Let's start with the chemical problem. The surface we want to bind is built almost entirely from helices, and it has two characters at once. In the middle there is a greasy patch with an aromatic ring in it, which rewards side chains that can bury themselves. Around that patch sit acids, arginines and histidines, which reward charge and polarity, but only in the right places. A binder has to satisfy both, and a side chain that suits one region may be quite wrong a few ångströms away.

The target is a DUF6869 domain-containing protein from Stenotrophomonas, and the sequence shown may be only one domain of it. The binder is an antibody Fv, a heavy and a light variable domain. The structures are models, and every verdict on binding here comes from computed interface scores, not from experiment. Whether any of these designs really binds is unknown.

The target sequence: MDVIDDLIQADGALAWRVIDGIRRINGSDRVLASLAAGPLEDFLVAHGEDCTSGIEALARHDVQLGRLLLGVWQGRLSEALWARIQSISLTGR

The starting antibody: VH: QVQLVQSGAEVKKPGASVKVSCKASGYNLLKYGVHWVRQAPGQRLEWMGWIIPFFDVERYSQKFQDRVTITRDTSTTTAYMELSSLRSEDTAVYYCALALDDTGAFTMEIWGQGTMVTVSS VL: DIVMTQSPDSLAVSLGERATINCKSSQSLLFKYDDKHDLAWYQQKPGQPPNLLIYWASTRASGVPDRFSGSGSGTDFTLTISSLQAEDVAVYYCHQSYQYPYTFGGGTKVEIK

A model of the two together, with the target as the first chain:
């Protein structure tokens, strides 16, 4: 998604609302996997240091968000950030 | 050293609104959650709500949900709490507090000095 | 709402003696995925904002003296001050961050006997 990648760099809050909006509209496993492997991973690379506590606060009360996070691969994420995302994703089991 | 500096004491009449500010020096408010807690004289601490880290998402205690608005302005590093339709029982000290993300417990680690709001006829 | 019940309401302890404060939650505070309890203890001295002492039931916050310890699990938690100092005169609150709305206990006032 070229538009979402540009948005991630320019306006992280709006980029999140787009990702979050897509998963709320279609929470199928295929859509969640595509979001996790694509725009969500890119978002976390760009903003993860600042946003993981907020994602955790949301995921504690939203099982689907936990399921979305289960699909994130380490990729370019730091070891510390990756460990934090894995911990948060436990709510999606 | 991180400090939260709150706006000064206020005296209000019933039915008015109050907006308390909480300025963070040395912090990126986007990274941290901001809680609002009040304490009426001689009473326990009472959680009112918070704005969660990074996102513009608020969670309120249902007791206050119709009357409280919590916001933040990252450009000025300031958080706000506005309470409307004030009653005499809203007389209290109002605190802001930061939830630092490294605990994961969403605890209130850094507190403002408190703002006394007095509601009297 | 999760109700947090503290006991006693007040406690008088001689300098150097142990103070024990209890907190009971109306439901378990255990987050099953990380085995941590979303229970914190705050100290509030007269005329001051609260100060975080303990989080996750038993972990001391940075800079908190070793004489403060937290214990317990499930619904039953304890704050212990092993050797009371003059500066420990305060009201102590337990607090849960497990479920909205977050709630405090009623407080326990600790005084020197």
């Amino acid at each position: 998604m070229d538009v979402i990648d540009d948005l991630i760099q320019a306006d992280g809050a709006l980029a999140w609302r787009v990702i979050d909006g897509i998963r709320r509209i279609n929470g199928s496993d295929r859509v969640l996997a595509s979001l996790a492997a694509g725009p969500l991973e890119d978002f976390l690379v760009a903003h993860g240091e600042d946003c993981t506590s907020g994602i955790e606060a949301l995921a504690r009360h939203d099982v689907q968000l936990g399921r979305l996070l289960l699909g994130v691969w380490q990729g370019r994420l730091s070891e510390a950030l990756w460990a934090r995302i894995q911990s948060i994703s436990l709510t999606g089991r | 050293q991180v400090q939260l500096v709150q706006s000064g004491a206020e005296v209000k009449k019933p039915g008015a609104s109050v907006k308390v500010s909480c300025k963070a020096s040395g912090y990126n408010l986007l990274k941290y959650g901001v809680h609002w807690v009040r304490q009426a004289p001689g009473q326990r601490l009472e959680w009112m709500g918070w704005i969660i880290p990074f996102f513009d998402v608020e969670r309120y205690s249902q007791k206050f949900q119709d009357r409280v608005t919590i916001t933040r302005d990252t450009s000025t590093t300031t958080a706000y709490m506005e309470l409307s339709s004030l009653r005499s029982e809203d007389t209290a000290v109002y605190y802001c507090a930061l939830a630092l993300d490294d605990t994961g417990a969403f605890t209130m680690e850094i507190w403002g000095q408190g703002t006394m709001v007095t509601v009297s006829s | 709402d999760i109700v947090m019940t503290q006991s006693p309401d007040s406690l008088a302890v001689s300098l150097g003696e142990r103070a024990t404060i209890n907190c009971k939650s109306s439901q378990s505070l255990l987050f099953k995925y990380d085995d941590k309890h979303d229970l914190a203890w705050y100290q509030q001295k007269p005329g001051q904002p609260p100060n975080l002492l303990i989080y996750w039931a038993s972990t001391r916050a940075s800079g908190v003296p070793d004489r403060f310890s937290g214990s317990g699990s499930g619904t039953d938690f304890t704050l212990t001050i092993s050797s009371l100092q003059a500066e420990d005169v305060a009201v102590y609150y337990c607090h849960q961050s497990y479920q909205y709305p977050y709630t405090f206990g009623g407080g326990t006032k600790v005084e020197i006997k």

Residues are numbered straight along each chain as shown, not by an antibody scheme.

In the starting model, the heavy chain's second loop does much of the greasy work. Heavy F55 lies against target W16, G54, I55 and L58, and heavy F54 reaches F43, H47, D50 and C51. Heavy W50 and I52 cover A57, with I52 also on L58. Heavy F106 sits over E56, A57 and R60. The light chain takes the more polar edge: D38 forms a salt bridge with target R60, Y33 rests on L90 and T91, F31 on R60 and T91, and Y100 on H61.

We change this antibody a little at a time. Each step is judged against the reference, meaning the best design so far.

## Step 1: heavy A105P + light F31Y

Two edits arrive together. Heavy A105, in the third heavy loop, has no steady contact with the target. Light F31, in the first light loop, lies against target R60 and T91.

Comment attached to heavy A105P + light F31Y: the pair is predicted to help binding, by a plain margin. Both edits carry forward into the reference.

In the new model, heavy P105 touches target E56, and light Y31 keeps F31's two neighbours. Elsewhere, light Y102 now hydrogen-bonds to target H61. Tyrosine keeps the aromatic ring and adds a hydroxyl, which plausibly suits this polar edge, but with two edits at once we can't say which one earns the gain.

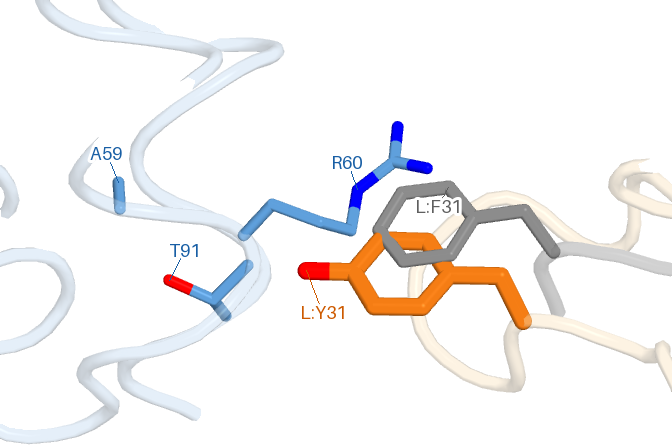
Close-up of light F31Y with target residues A59, R60 and T91; the old side chain is gray, the new one orange and the target's residues blue. Only one of the repeated predictions is pictured each time, with dashes for its possible hydrogen bonds; the discussion ignores those that don't recur across predictions.

## Step 2: light Y33M

Next door in the first light loop, light Y33 rests on target L90 and T91. The edit swaps its ring for methionine's flexible, greasy chain.

For the variant light Y33M, the predicted affinity shows a loss, and a large one. The reference keeps Y33.

Methionine still touches L90 but no longer T91. The model also brings light D34 close to target E56, two negative charges that should repel. The likely reason is the missing aromatic ring, which covered both target residues at once.

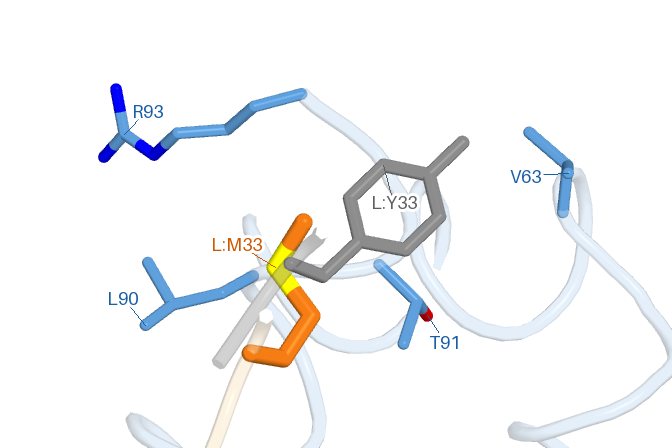
Close-up of light Y33M near target residues V63, L90, T91 and R93.

## Step 3: heavy F55I

Now to the greasy center. Heavy F55 lies against target W16, G54, I55 and L58, and the edit makes it isoleucine, still hydrophobic but smaller and not aromatic.

The binder is changed by heavy F55I, and what follows for binding is a predicted impairment, of plain size. F55 stays in the reference.

Isoleucine keeps W16 and L58 but gives up G54 and I55, and light Y102 loses its hydrogen bond to H61. The simplest inference is that the smaller side chain covers less of the patch.

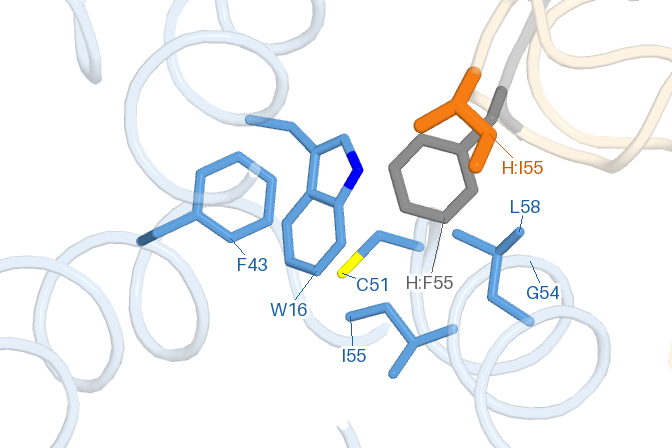
Close-up of heavy F55I with target residues W16, F43, C51, G54, I55 and L58.

## Step 4: heavy F55L

Same position, same starting phenylalanine, with the same four target neighbours. This time the edit is leucine, which has exactly as many atoms as isoleucine but branches further from the backbone.

Relative to the reference, heavy F55L is predicted to make the antibody a better binder of the target, by a plain margin. L55 joins the reference.

Leucine holds on to W16 and picks up F43 and C51, leaving G54, I55 and L58. Heavy D101 also gains a salt bridge with target R84. So size alone can't be the rule here. The shape of the side chain probably matters too, since leucine and isoleucine reach different neighbours.

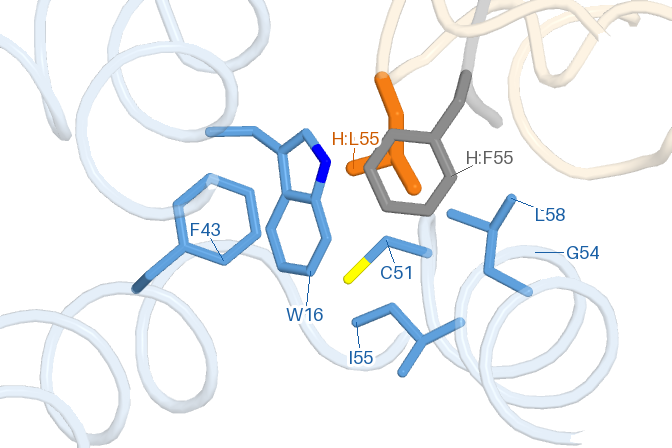
Close-up of heavy F55L with target residues W16, F43, C51, G54, I55 and L58.

## Step 5: heavy L30W + light Y102D

Another pair. Heavy L30, in the first heavy loop, only grazes target D50. Light Y102, in the third light loop, holds the hydrogen bond to target H61.

Comment attached to heavy L30W + light Y102D: together they seem not to matter for predicted binding. The reference stays as it was.

Neither new residue has a steady contact with the target. The H61 hydrogen bond is gone, yet the prediction barely moves. Perhaps that bond contributes little, or perhaps one edit offsets the other; the pair can't tell us.

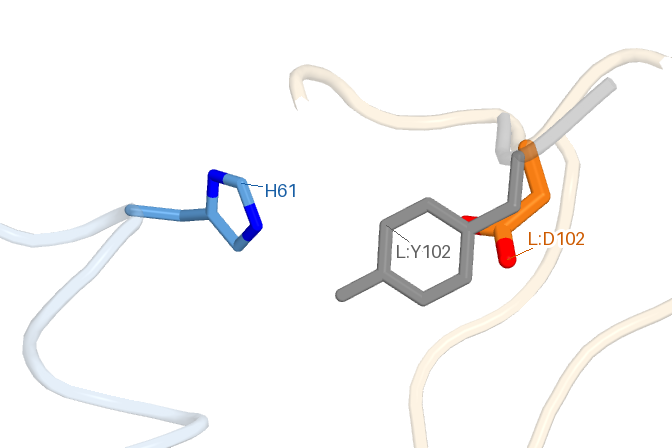
Close-up of light Y102D beside target residue H61.

## Step 6: heavy Y32D

Heavy Y32 is also in the first heavy loop, and it makes no steady contact with the target. The edit replaces a large aromatic residue with a small, negatively charged one.

For the variant heavy Y32D, the predicted affinity shows a plain loss. Y32 stays.

Aspartate makes no steady contact either, so the contacts don't explain this result. A residue can matter without touching the target, for instance by supporting its own loop, but nothing here demonstrates that.

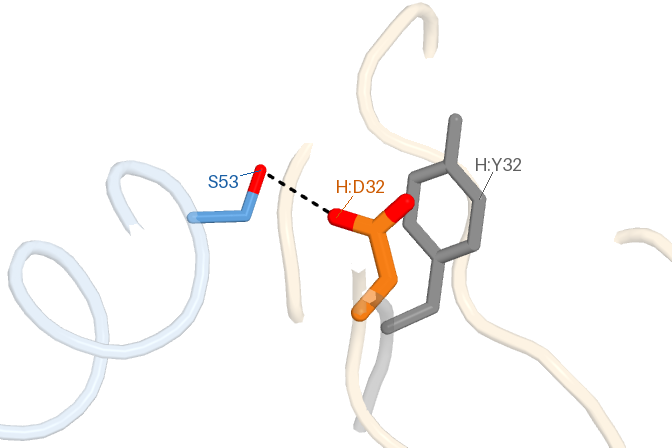
Close-up of heavy Y32D near target residue S53.

## Step 7: heavy L30V

Back to heavy L30 and its light brush against target D50. Here it is trimmed to valine.

The binder is changed by heavy L30V, and what follows for binding is a predicted impairment, again plain. L30 stays.

Valine has no steady contact. Heavy P105 gains target S53, while light Y102 loses its bond to H61. That same bond vanished in step 5 without a net cost, so its loss is not a convincing explanation, and the contacts leave this one open.

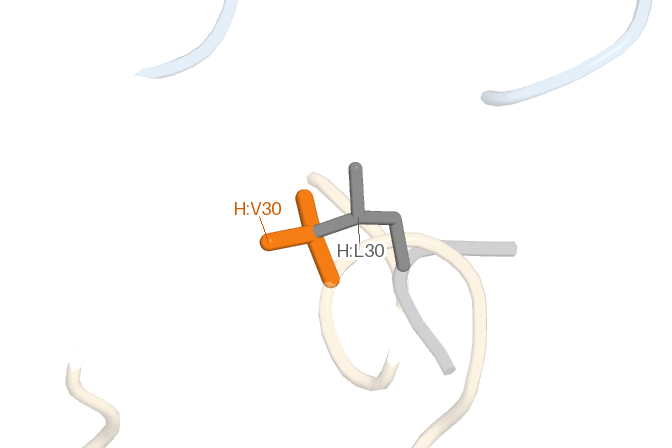
Close-up of heavy L30V, with no target residue close enough to be drawn.

## Step 8: light Q99S

Light Q99, in the third light loop, makes only marginal contact with target H61. Serine is shorter but also polar.

Relative to the reference, light Q99S is predicted to make the antibody an equivalent binder of the target. It isn't carried forward.

Serine has the same marginal contact with H61. With so little touching before or after, the position probably has little influence.

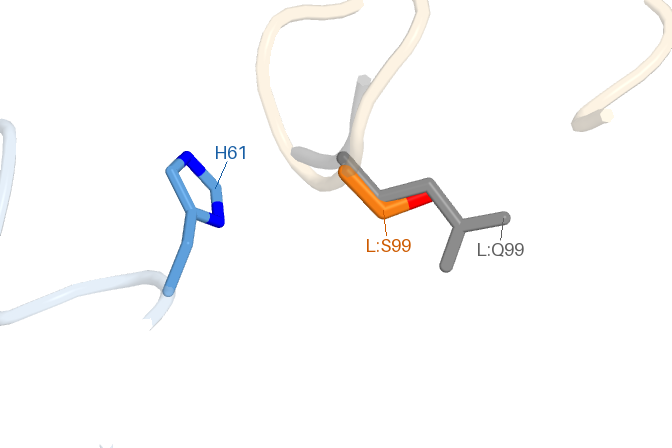
Close-up of light Q99S beside target residue H61.

## Step 9: heavy F54Y

Heavy F54 is next to our leucine, and in the current reference it lies against target H47, D50 and C51. Tyrosine adds a hydroxyl to the same ring.

Comment attached to heavy F54Y: it seems not to matter for predicted binding. F54 remains in the reference.

Tyrosine keeps all three neighbours and adds a hydrogen bond to H47, while heavy P105 picks up S53. The new bond brings no predicted gain, which suggests that the shared aromatic ring does most of the work.

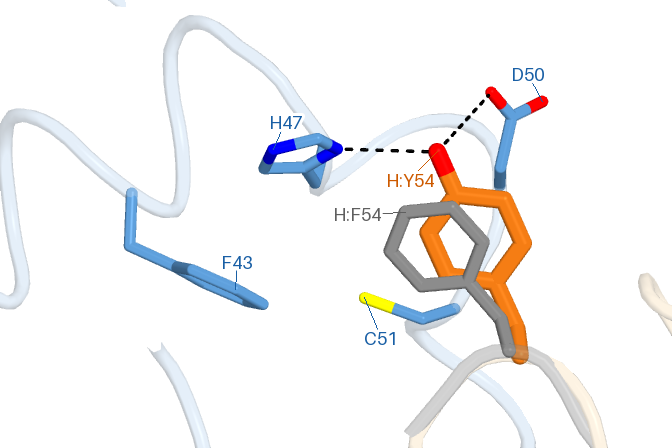
Close-up of heavy F54Y with target residues F43, H47, D50 and C51.

## Step 10: heavy L55Q

What if the greasy center gets a polar residue? Heavy L55 lies against target W16, F43 and C51, and the edit is glutamine, similar in length but carrying an amide.

For the variant heavy L55Q, the predicted affinity shows a large loss. L55 stays.

Glutamine does hydrogen-bond to W16, and it touches W16 and L58, but F43 and C51 are gone. Around it, heavy P53 gains S53 and G54 and heavy F54 gains A13, while F54 loses H47, V57 loses L58 and P105 loses A57. The likely cost is placing a polar group where the target offers mostly hydrophobic surface; one hydrogen bond doesn't repay it.

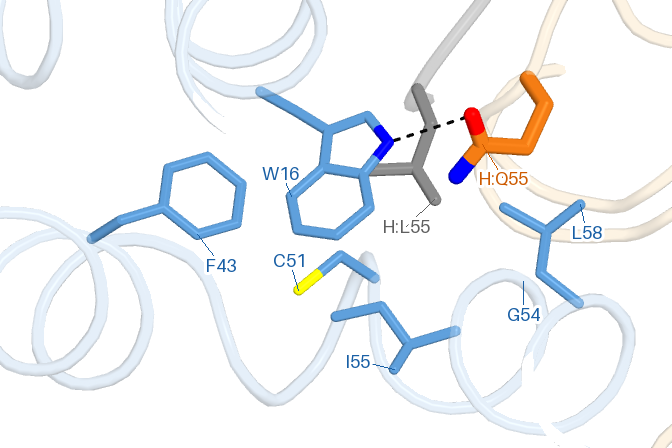
Close-up of heavy L55Q with target residues W16, F43, C51, G54, I55 and L58.

## Step 11: heavy D56F

One residue along, heavy D56 just reaches target A13 and R17. The edit trades its negative charge for a big aromatic ring.

The binder is changed by heavy D56F, and what follows for binding is a large predicted impairment. D56 stays.

The ring has the same faint contacts, and P105 gains S53, so the contact list hardly accounts for the drop. One possibility is the loss of a negative charge near the positive R17.

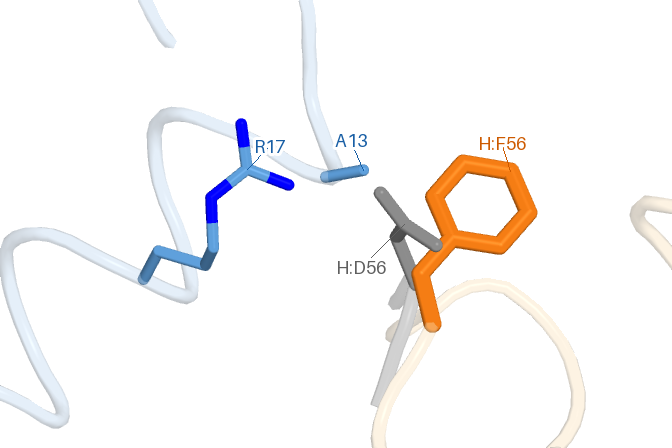
Close-up of heavy D56F near target residues A13 and R17.

## Step 12: light D34N

Light D34, in the first light loop, forms a salt bridge with target R60. Asparagine is nearly the same size but has no charge.

Relative to the reference, light D34N is predicted to make the antibody an equivalent binder of the target. D34 stays.

Asparagine has no steady contact, so a salt bridge disappears at no visible price. Light D38 also pairs with R60 in the starting model, and it may be supplying enough negative charge by itself.

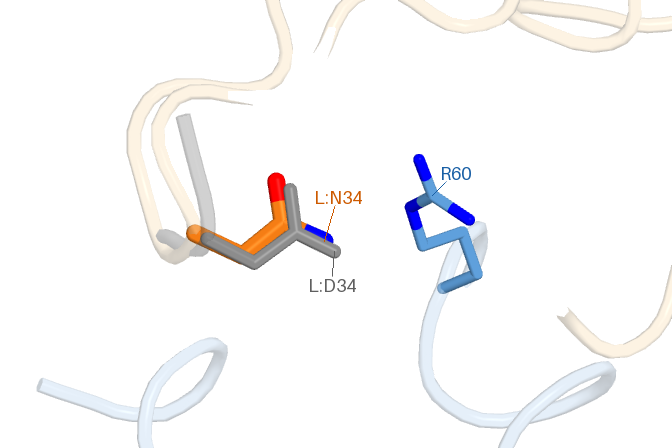
Close-up of light D34N beside target residue R60.

## Step 13: heavy L55W

Heavy L55 again, on target W16, F43 and C51. Now the edit goes large, to tryptophan.

Comment attached to heavy L55W: it seems to hurt predicted binding, and badly. L55 stays.

Tryptophan keeps all three neighbours and even adds I55, but heavy D101 loses its salt bridge with R84. More contact, worse prediction: the likeliest reading is that the side chain is too bulky for this spot.

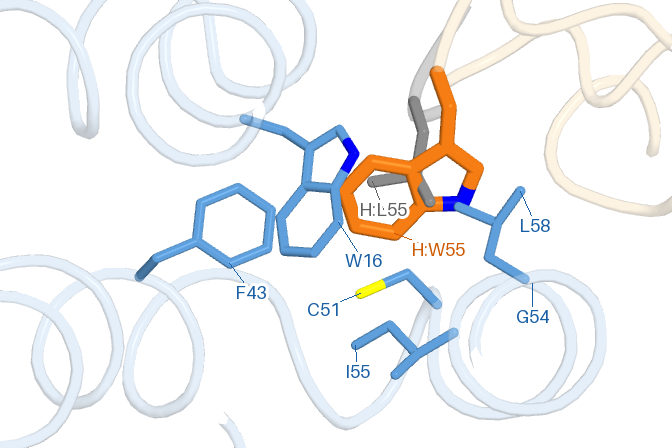
Close-up of heavy L55W with target residues W16, F43, C51, G54, I55 and L58.

## Step 14: heavy D101V

Heavy D101, in the third heavy loop, hydrogen-bonds to target S53 and pairs with R84. Valine can do neither.

For the variant heavy D101V, the predicted affinity shows a plain loss. D101 stays.

The model now places the antibody differently, with V101 against target L7, L14 and V18. Removing the polar, charged group probably weakens the original placement, though with the whole pose changed, a residue-by-residue comparison means little.

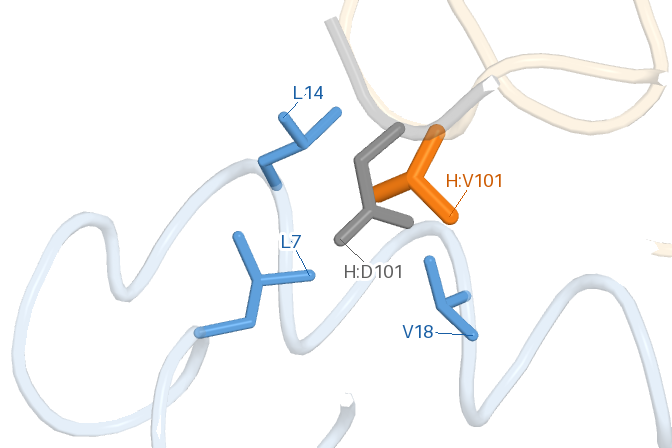
Close-up of heavy D101V, the old binder laid onto the new pose, with target residues L7, L14 and V18.

## Step 15: heavy G33V

Heavy G33, in the first heavy loop, has no side chain to offer and no steady contact with the target. Valine gives it a small hydrophobic one.

The binder is changed by heavy G33V, and what follows for binding is a predicted enhancement, of plain size. V33 joins the reference.

Valine lightly meets target S53, G54 and A57. Heavy W50 gains L58, P105 gains S53, and light Y31 regains a contact with T91. The D101 salt bridge with R84 is lost, so that bridge doesn't look essential. A modest hydrophobic group probably fills space that glycine leaves empty.

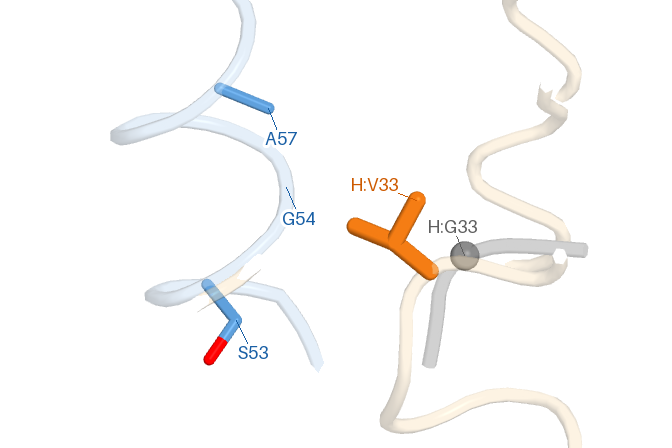
Close-up of heavy G33V with target residues S53, G54 and A57.

## Step 16: heavy I52Y

Heavy I52, in the second heavy loop, lies against target G54 and L58. Tyrosine is larger, aromatic and partly polar.

Relative to the reference, heavy I52Y is predicted to make the antibody a poorer binder of the target, by a plain margin. I52 stays.

Tyrosine's side chain hydrogen-bonds to the backbone of D50 and touches C51 and G54, but L58 is lost, and heavy F54 lets go of D50. The new bond probably doesn't make up for the lost hydrophobic contact.

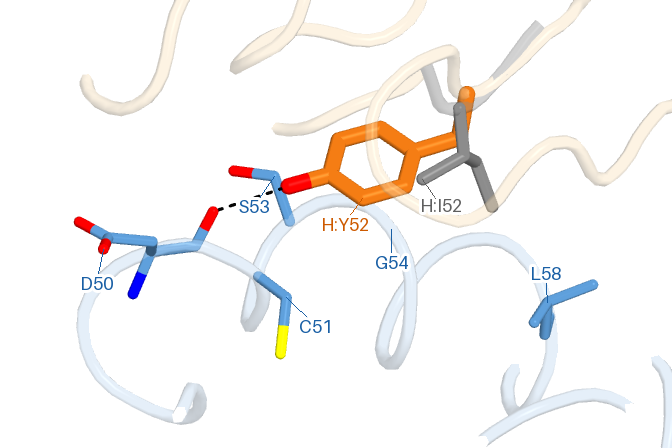
Close-up of heavy I52Y with target residues D50, C51, S53, G54 and L58.

## Step 17: heavy K31N + heavy L55V

A final pair. Heavy K31 lies against target D50, and heavy L55 against W16, F43 and C51. The first edit removes a positive charge; the second shortens the leucine.

Comment attached to heavy K31N + heavy L55V: the two together seem to hurt predicted binding, by a large margin. Neither is kept.

Asparagine still touches D50, but valine reaches only W16. The shorter side chain is a plausible culprit, though the lost charge beside D50 could share the blame.

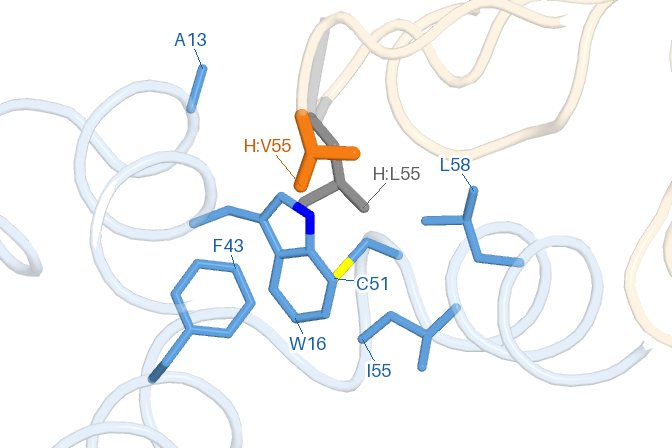
Close-up of heavy L55V with target residues A13, W16, F43, C51, I55 and L58.

## Where the reference ends up

The best design overall is therefore the one from step 15. It carries heavy A105P, F55L and G33V with light F31Y, and it is predicted to be far better than the start.

The final antibody: VH: QVQLVQSGAEVKKPGASVKVSCKASGYNLLKYVVHWVRQAPGQRLEWMGWIIPFLDVERYSQKFQDRVTITRDTSTTTAYMELSSLRSEDTAVYYCALALDDTGPFTMEIWGQGTMVTVSS VL: DIVMTQSPDSLAVSLGERATINCKSSQSLLYKYDDKHDLAWYQQKPGQPPNLLIYWASTRASGVPDRFSGSGSGTDFTLTISSLQAEDVAVYYCHQSYQYPYTFGGGTKVEIK

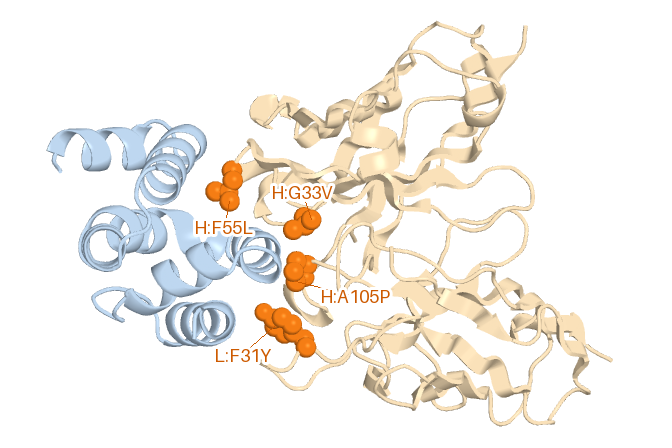
The whole final complex, target in pale blue and binder in pale orange, with the side chains that differ from the start as orange spheres.

## What this target wants

The predictions favor a hydrophobic heavy second loop over the helical patch, with each side chain fitted to its place. Position 55 is the most demanding: leucine, on W16, F43 and C51, outranks phenylalanine, which outranks isoleucine. Avoid glutamine and tryptophan there, and be wary of valine, which was tested only alongside K31N. At 54 an aromatic ring suits H47, D50 and C51, with or without a hydroxyl. At 52, isoleucine is preferred to tyrosine.

Around that center, a small hydrophobic residue at heavy 33 is favored over glycine. Keep the acids at heavy 56 and 101, bearing in mind that only one replacement was tried at each. Keep heavy Y32 as well, though its role is unexplained. Proline at heavy 105 looks promising, but it came together with light F31Y.

On the light chain, keep the tyrosine at 33 for L90 and T91. Negative charge suits R60, yet D34 appears dispensable while D38 is present, and D38 itself was never tested. The broader lesson is that an added contact or hydrogen bond is no guarantee of a better prediction. What counts is whether the side chain's size, shape and polarity match the surface beneath it.